User: The target is a putative pre-16S rRNA nuclease from Bacillota.

Target sequence: MRILGVDYGDARTGLSVSDPSGFLAGSPSVIHEWNYERLVDRLVAFVAENRIEEIVLGWPKNMDGTAGPRAEKCEALARTLEERTGRPVTLWDERRTTVAAHDILHQSGKKSKKHRESVDAVAASLILQGYLDFRRRQQQAGGRREE

Starting minibinder: HSEEEKEVIRRYLVWLFQKMVEDLGMSRERAMKIIKDQMKSYGVDSEDFYERFLKRLDEVMSQ

A model of the two together, with the target as the first chain:
Amino acid sequence: MRILGVDYGDARTGLSVSDPSGFLAGSPSVIHEWNYERLVDRLVAFVAENRIEEIVLGWPKNMDGTAGPRAEKCEALARTLEERTGRPVTLWDERRTTVAAHDILHQSGKKSKKHRESVDAVAASLILQGYLDFRRRQQQAGGRREE
Amino acid sequence: HSEEEKEVIRRYLVWLFQKMVEDLGMSRERAMKIIKDQMKSYGVDSEDFYERFLKRLDEVMSQ
């Protein structure tokens, strides 16, 4: 099962594709596109070309759990992608990312959120891996048998 | 890639290695093979990158 992780950005959108069994994030890439409609078209094409079965999209909610402008854009993107691809889209709350993952993205202790292409791809991979870990734990918990 | 970009990727790969071995029960040998494949995917498969990765990995996984 190939799952696509997406870190949506205004100018650069990071992508990561899981292995076919849906176990590990990999295959990092970045789309350079500032036009929203062209970005959607490219994502829809990517999903078809790479036989993606599910999409996970980063969901940058405010600290208090409310949705700000960036989170609202991601919510709209999720609906559009679901309609255009026919694939389930999961919004992944970035606050569920571990402290270690946040430290990885905070390279030099500076306030920069995204400033390099490699950072965007790593961010997408962290989103995807967090979701894959969650899925695995859910499957294990649901499949557990008492002795 | 700049040194800053390499460091971000290296820290991510150390974290992923630790997850594969400690959380997923993968052998270190198999986890390292996957890490090397990911280094290629990120365009950071130089000997220098790999040796610095190993140094950081030792720091993270030692008690």

Model: All structures and outcomes here are predicted rather than measured, so real binding may differ.

User: In the first round, would the L24A variant be preferred over the starting design for engaging the target?

Model: No, neither is predicted to bind better, so the start remains the working design. The binder's L24, in helix 1, rests against the target's F23 and R136. Alanine keeps only the F23 contact, which suggests that reaching R136 adds little.

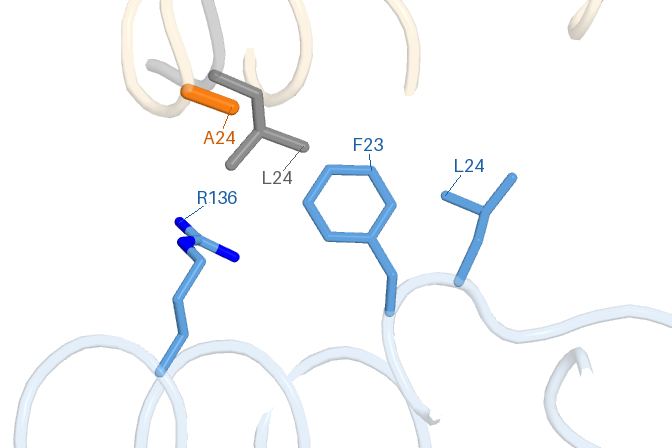
L24A is shown near target F23, L24 and R136, with the old side chain gray, the new one orange and target residues blue. Throughout, dashed lines are the polar contacts of just the one model drawn; some don't hold up in repeat predictions, and the text doesn't count them.

User: Should the K19T variant bind worse than the working design?

Model: Yes, it is predicted to bind worse, and K19 stays. This helix 1 lysine lies against target Q129 and forms a salt bridge with D133. Threonine is short and uncharged, so it probably cannot replace that pairing, and the binder's placement becomes uncertain.

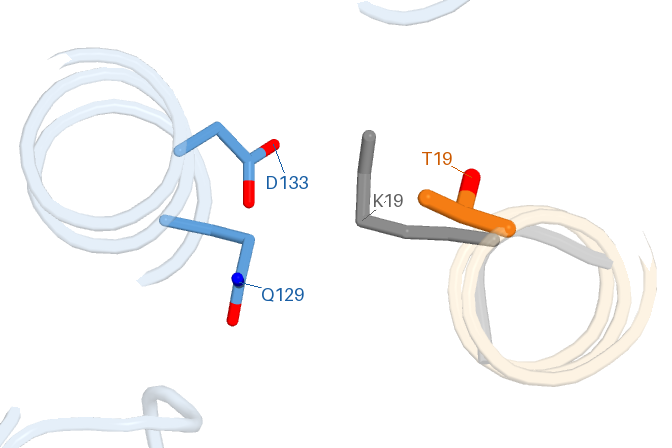
K19T is laid onto the earlier design's pose, beside target Q129 and D133.

User: Does M20K enhance binding to the target?

Model: No, predicted binding is essentially unaltered, so M20 is kept. In helix 1, methionine touches target L24, whereas lysine lies against target F23 and hydrogen bonds to its backbone. That gain may offset losses elsewhere, as binder I9 and K19 lose contact with target S118 and Q129, respectively.

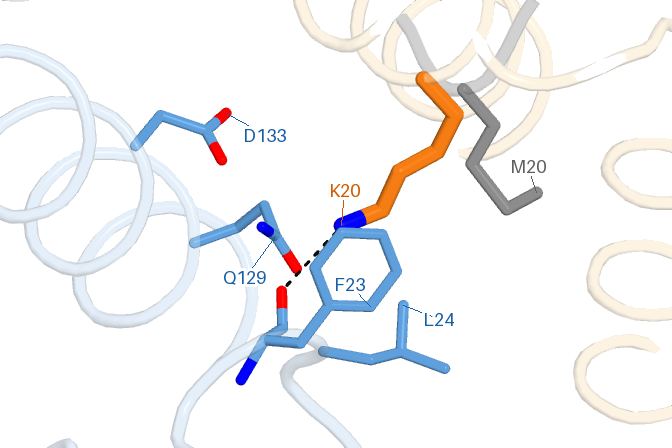
M20K is shown with target F23, L24, Q129 and D133.

User: How would binding shift if the binder took on M26K?

Model: It is predicted to strengthen greatly, and the mutation enters the working design. Neither residue at this loop position has a steady contact with the target, though binder W15 gains one with target A101. Lysine may suit an exposed loop better, but the contacts do not explain so large a gain.

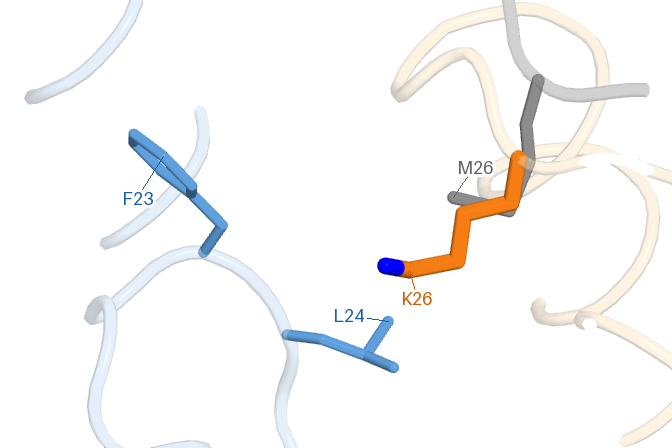
M26K is shown with target F23 and L24.

User: Suppose K19R were present. Would this become a poorer binder?

Model: Yes, it is expected to be poorer, so lysine remains. Arginine only grazes target D133, giving up the salt bridge and the contact with Q129. Positive charge alone seems insufficient, and the bulkier guanidinium group may fit this spot less well.

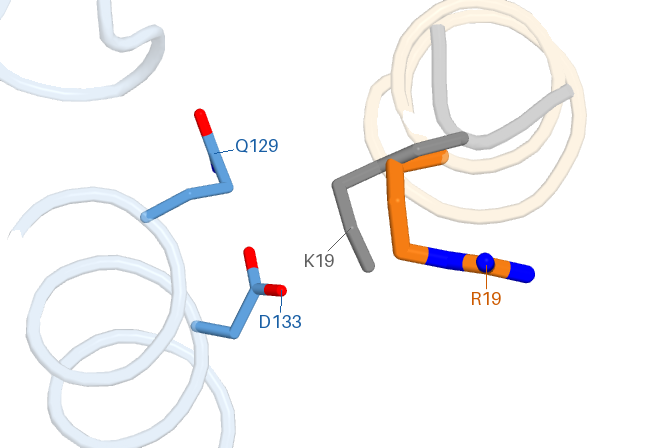
K19R appears beside target Q129 and D133.

User: Comment on whether K26G favors or disfavors binding.

Model: It strongly disfavors predicted binding, and K26 stays. Lysine has no steady target contact to lose, yet the variant cannot be placed reliably. Glycine may loosen the loop between the helices, although that is only an inference.

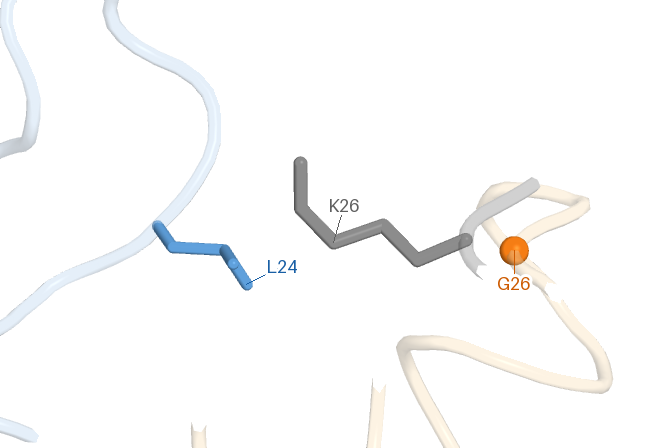
K26G is shown with target L24.

User: Would the binder's L24M variant be preferred over the working design?

Model: No, the two are predicted to bind about equally, so leucine is retained. Methionine keeps the contact with target R136 and also reaches target L24. Binder E5 gains a contact with target H115, and binder L16 with target Q129. These additions bring no evident advantage.

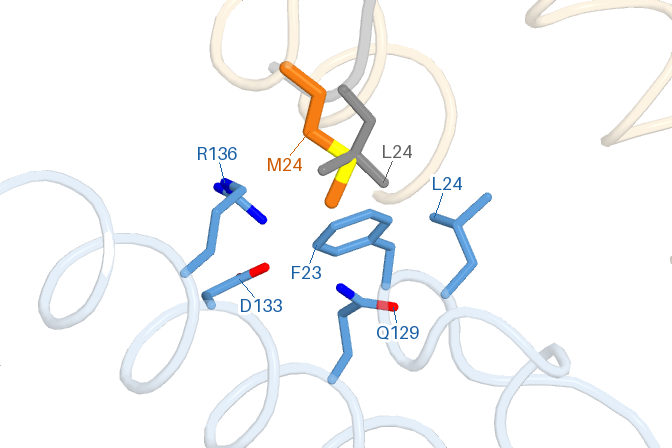
Binder L24M appears with target F23, L24, Q129, D133 and R136.

User: In deciding what to keep, should we expect E5S to bind worse than the working design?

Model: No, it is expected to bind about the same, and E5 stays. Near the start of helix 1, glutamate leans on target R116, while the smaller serine only brushes R116, S118 and V119. The long acidic side chain appears dispensable in this design.

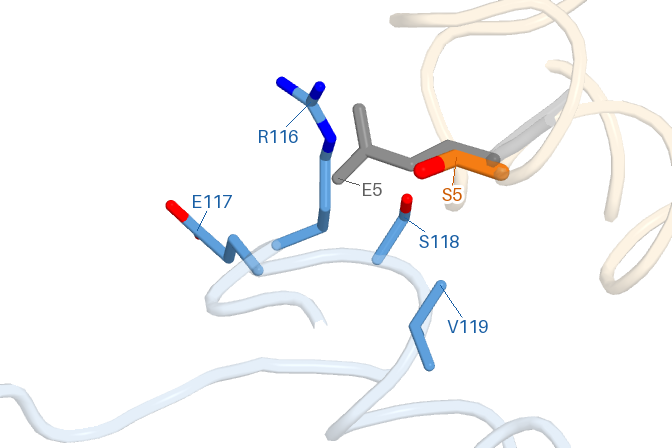
E5S is shown with target R116, E117, S118 and V119.

User: Does W15V enhance binding?

Model: No, it sharply reduces predicted binding and is dropped. From helix 1, tryptophan spreads across target A101, I104, L126 and Q129. Valine is probably too small to cover this largely hydrophobic patch, and no reliable binding arrangement emerges.

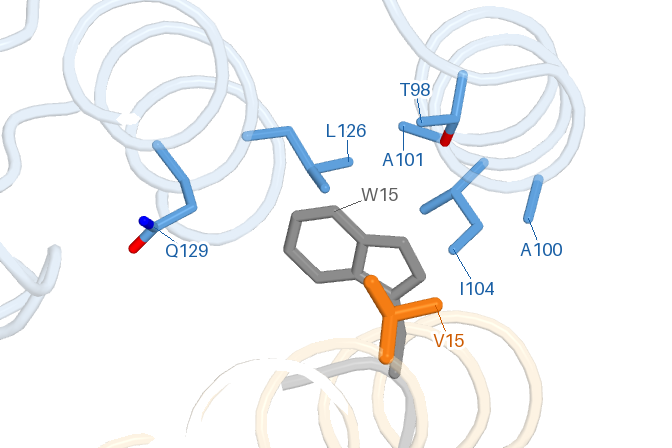
W15V appears with target T98, A100, A101, I104, L126 and Q129.

User: How would binding shift with E4Q in this round?

Model: It is not expected to shift appreciably, so E4 remains. This helix 1 glutamate forms a salt bridge with target R116, while neutral glutamine finds no steady partner. The bridge seems to contribute little, as is common when water competes for surface charges.

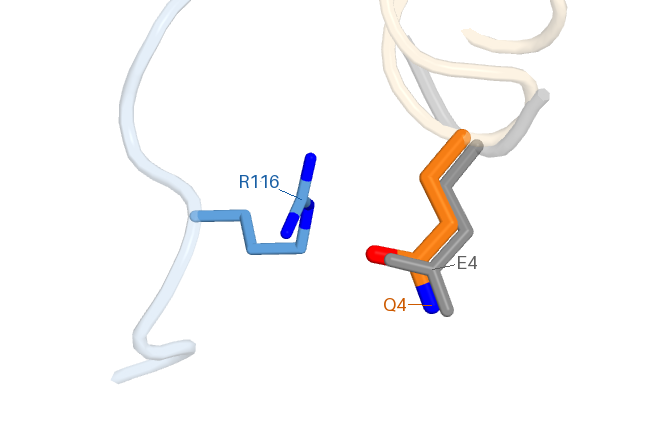
E4Q is shown beside target R116.

User: Suppose Y42M were present. Would the design bind more poorly?

Model: Yes, much more poorly in the prediction, and Y42 stays. From helix 2, tyrosine fits against target P28, A121 and V122 and hydrogen bonds to S125. Methionine retains only P28. Binder Y12 gains a hydrogen bond to target S125, but binder V8 and S41 lose their contacts with target V122 and P28, respectively. The ring may help seat both helices.

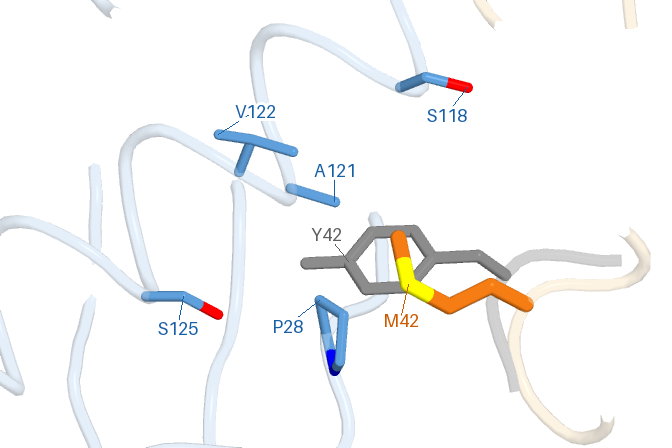
Y42M appears with target P28, S118, A121, V122 and S125.

User: Comment on whether I9V favors or disfavors binding.

Model: It favors predicted binding and joins the working design. Isoleucine in helix 1 presses on target S118, while valine only skims S118 and V122. Binder E5 gains hydrogen bonds to the backbone of target E117 and S118, though binder W15 loses target A101. The smaller side chain may let this end of the helix settle more comfortably.

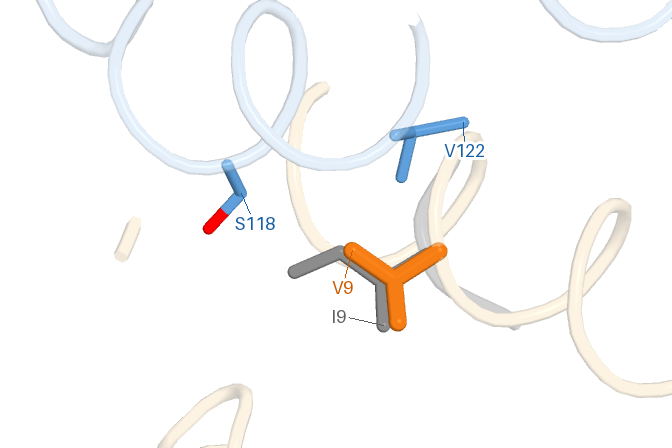
I9V is shown with target S118 and V122.

User: Would K19L be preferred over the working design for engaging the target?

Model: No, the working design is predicted to bind far better and is kept. Leucine offers hydrocarbon surface like the lysine stem, but no charge to pair with target D133, and the variant has no dependable placement. Hydrophobic contact alone seems inadequate here.

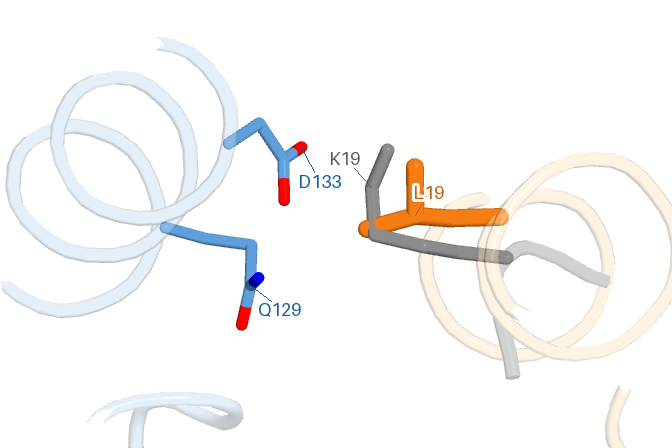
K19L appears beside target Q129 and D133.

User: Should H1Q bind worse than the working design?

Model: No, it is predicted to bind better, and the mutation is carried forward. Both histidine and glutamine hydrogen bond to target S118 from the binder's N-terminus, and binder W15 now regains target A101. Flexible glutamine may make that bond more easily, but the contacts explain the gain only partly.

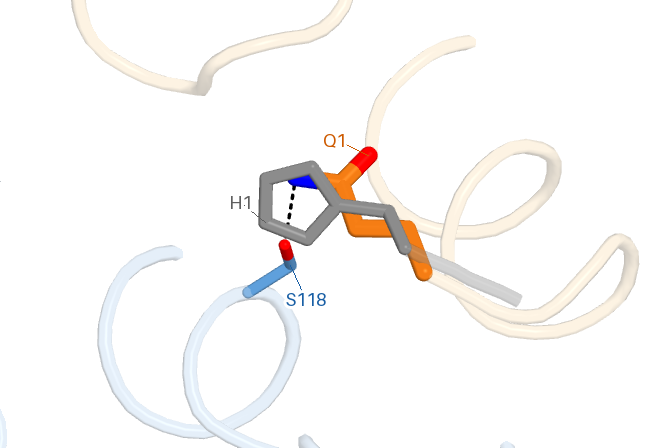
H1Q is shown beside target S118.

User: Does R11K enhance binding?

Model: No, computed binding is about unchanged, so R11 stays. In helix 1, arginine lies along target I104 and hydrogen bonds to Q107, while lysine keeps only I104. Binder E5 gains a contact with target R116, and binder W15 loses target A101. The Q107 bond appears optional.

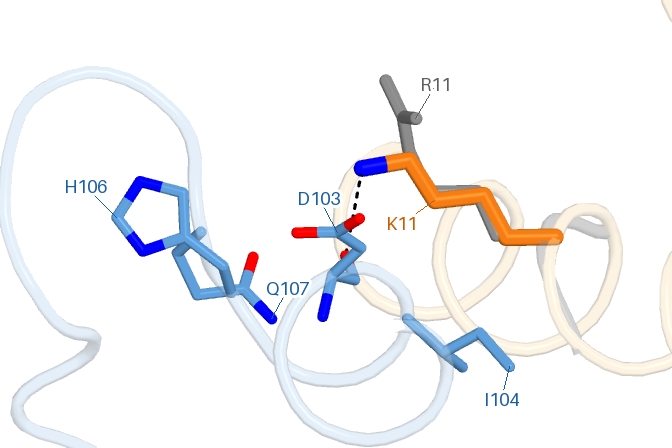
R11K appears with target D103, I104, H106 and Q107.

User: How would binding shift if the binder took on Y42V?

Model: It is predicted to weaken greatly, so tyrosine is retained. Valine touches target P28 but loses A121, V122 and the hydrogen bond to S125. Binder Q1 also loses its bond to target S118, and binder V8 its contact with target V122. Like methionine, valine seems unable to replace the ring and hydroxyl, although neither mutation separates their contributions.

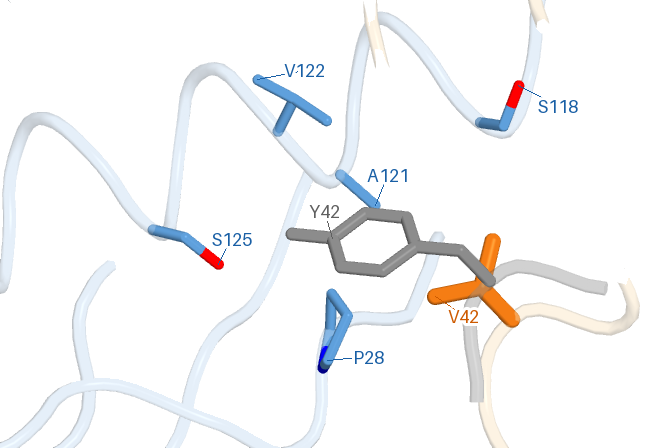
Y42V is shown with target P28, S118, A121, V122 and S125.

User: Suppose K19S were present. Would this be a poorer binder?

Model: Yes, it is predicted to be far poorer, and K19 stays. Serine has neither the length to lie along target Q129 nor the charge to pair with D133, and the binder's position becomes unclear. Together with threonine, arginine and leucine, it suggests that both lysine's charge and its shape matter.

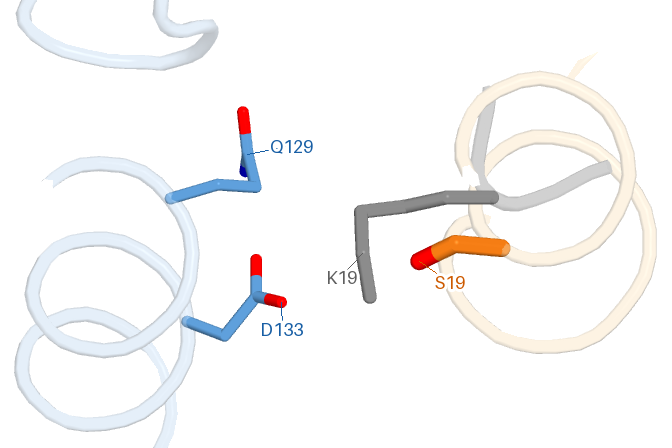
K19S appears beside target Q129 and D133.

User: Comment on whether L16V favors or disfavors binding.

Model: It strongly disfavors predicted binding and is set aside. Leucine in helix 1 reaches target L24 and Q129, whereas valine scarcely meets target L24. Binder W15 also loses target A101, and binder I34 loses target L24. Valine is shorter and less suited to helices, and either property could disturb the surrounding packing.

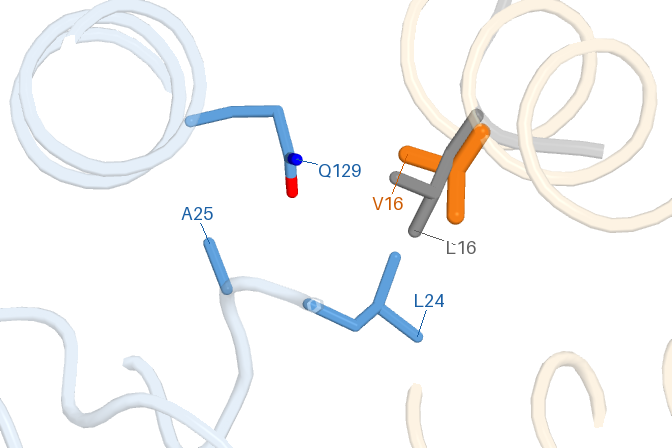
L16V is shown with target L24, A25 and Q129.

User: In this round, would V9L be preferred over the working design?

Model: No, the working design is expected to bind far better, so V9 stays. Leucine makes fuller contact with target S118 and V122, and binder E5 gains target V119, but binder V8 loses target V122. The extra bulk may displace the helix. Shape could matter too, since the equally large isoleucine seems less harmful.

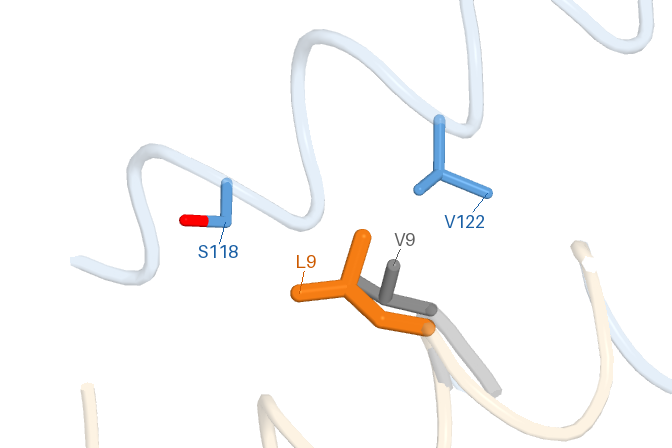
V9L appears with target S118 and V122.

User: Which design is best overall?

Model: It is the working design carrying H1Q, I9V and M26K, which is predicted to bind far better than the start, with a confidently modelled interface.

Final sequence: QSEEEKEVVRRYLVWLFQKMVEDLGKSRERAMKIIKDQMKSYGVDSEDFYERFLKRLDEVMSQ

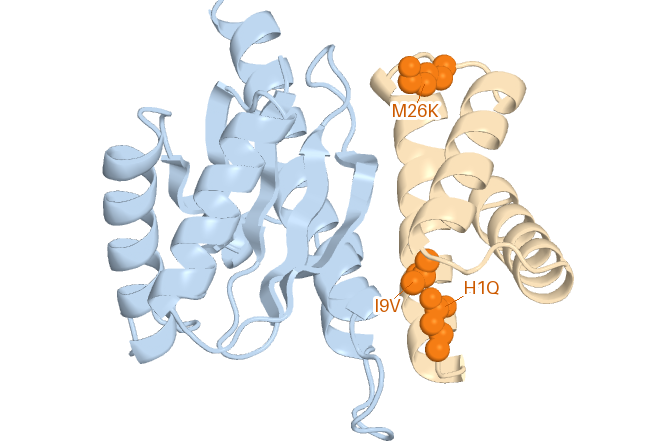
The final complex is shown with the target pale blue, the binder pale orange and the side chains that differ from the start as orange spheres.

User: What does this target want from a binder?

Model: The predictions favor large aromatic side chains at two binder positions: W15 over target A101, L126 and Q129, and Y42 against target P28, A121 and V122, with a hydrogen bond to S125. They also favor lysine at 19 to pair with target D133, and leucine at 16 to reach target L24 and Q129. Binder V8, Y12, I34, Q38 and S41 make contacts too, but their preferences are untested.

Around this core, the predictions favor a small valine at 9, glutamine at 1 and lysine in the loop at 26. Binder positions 4, 5, 11, 20 and 24 each tolerate the one mutation tried. The changes to avoid, by these predictions, are swapping either aromatic for a smaller nonaromatic residue, replacing K19 even with arginine, shortening L16, enlarging V9 and putting glycine at 26.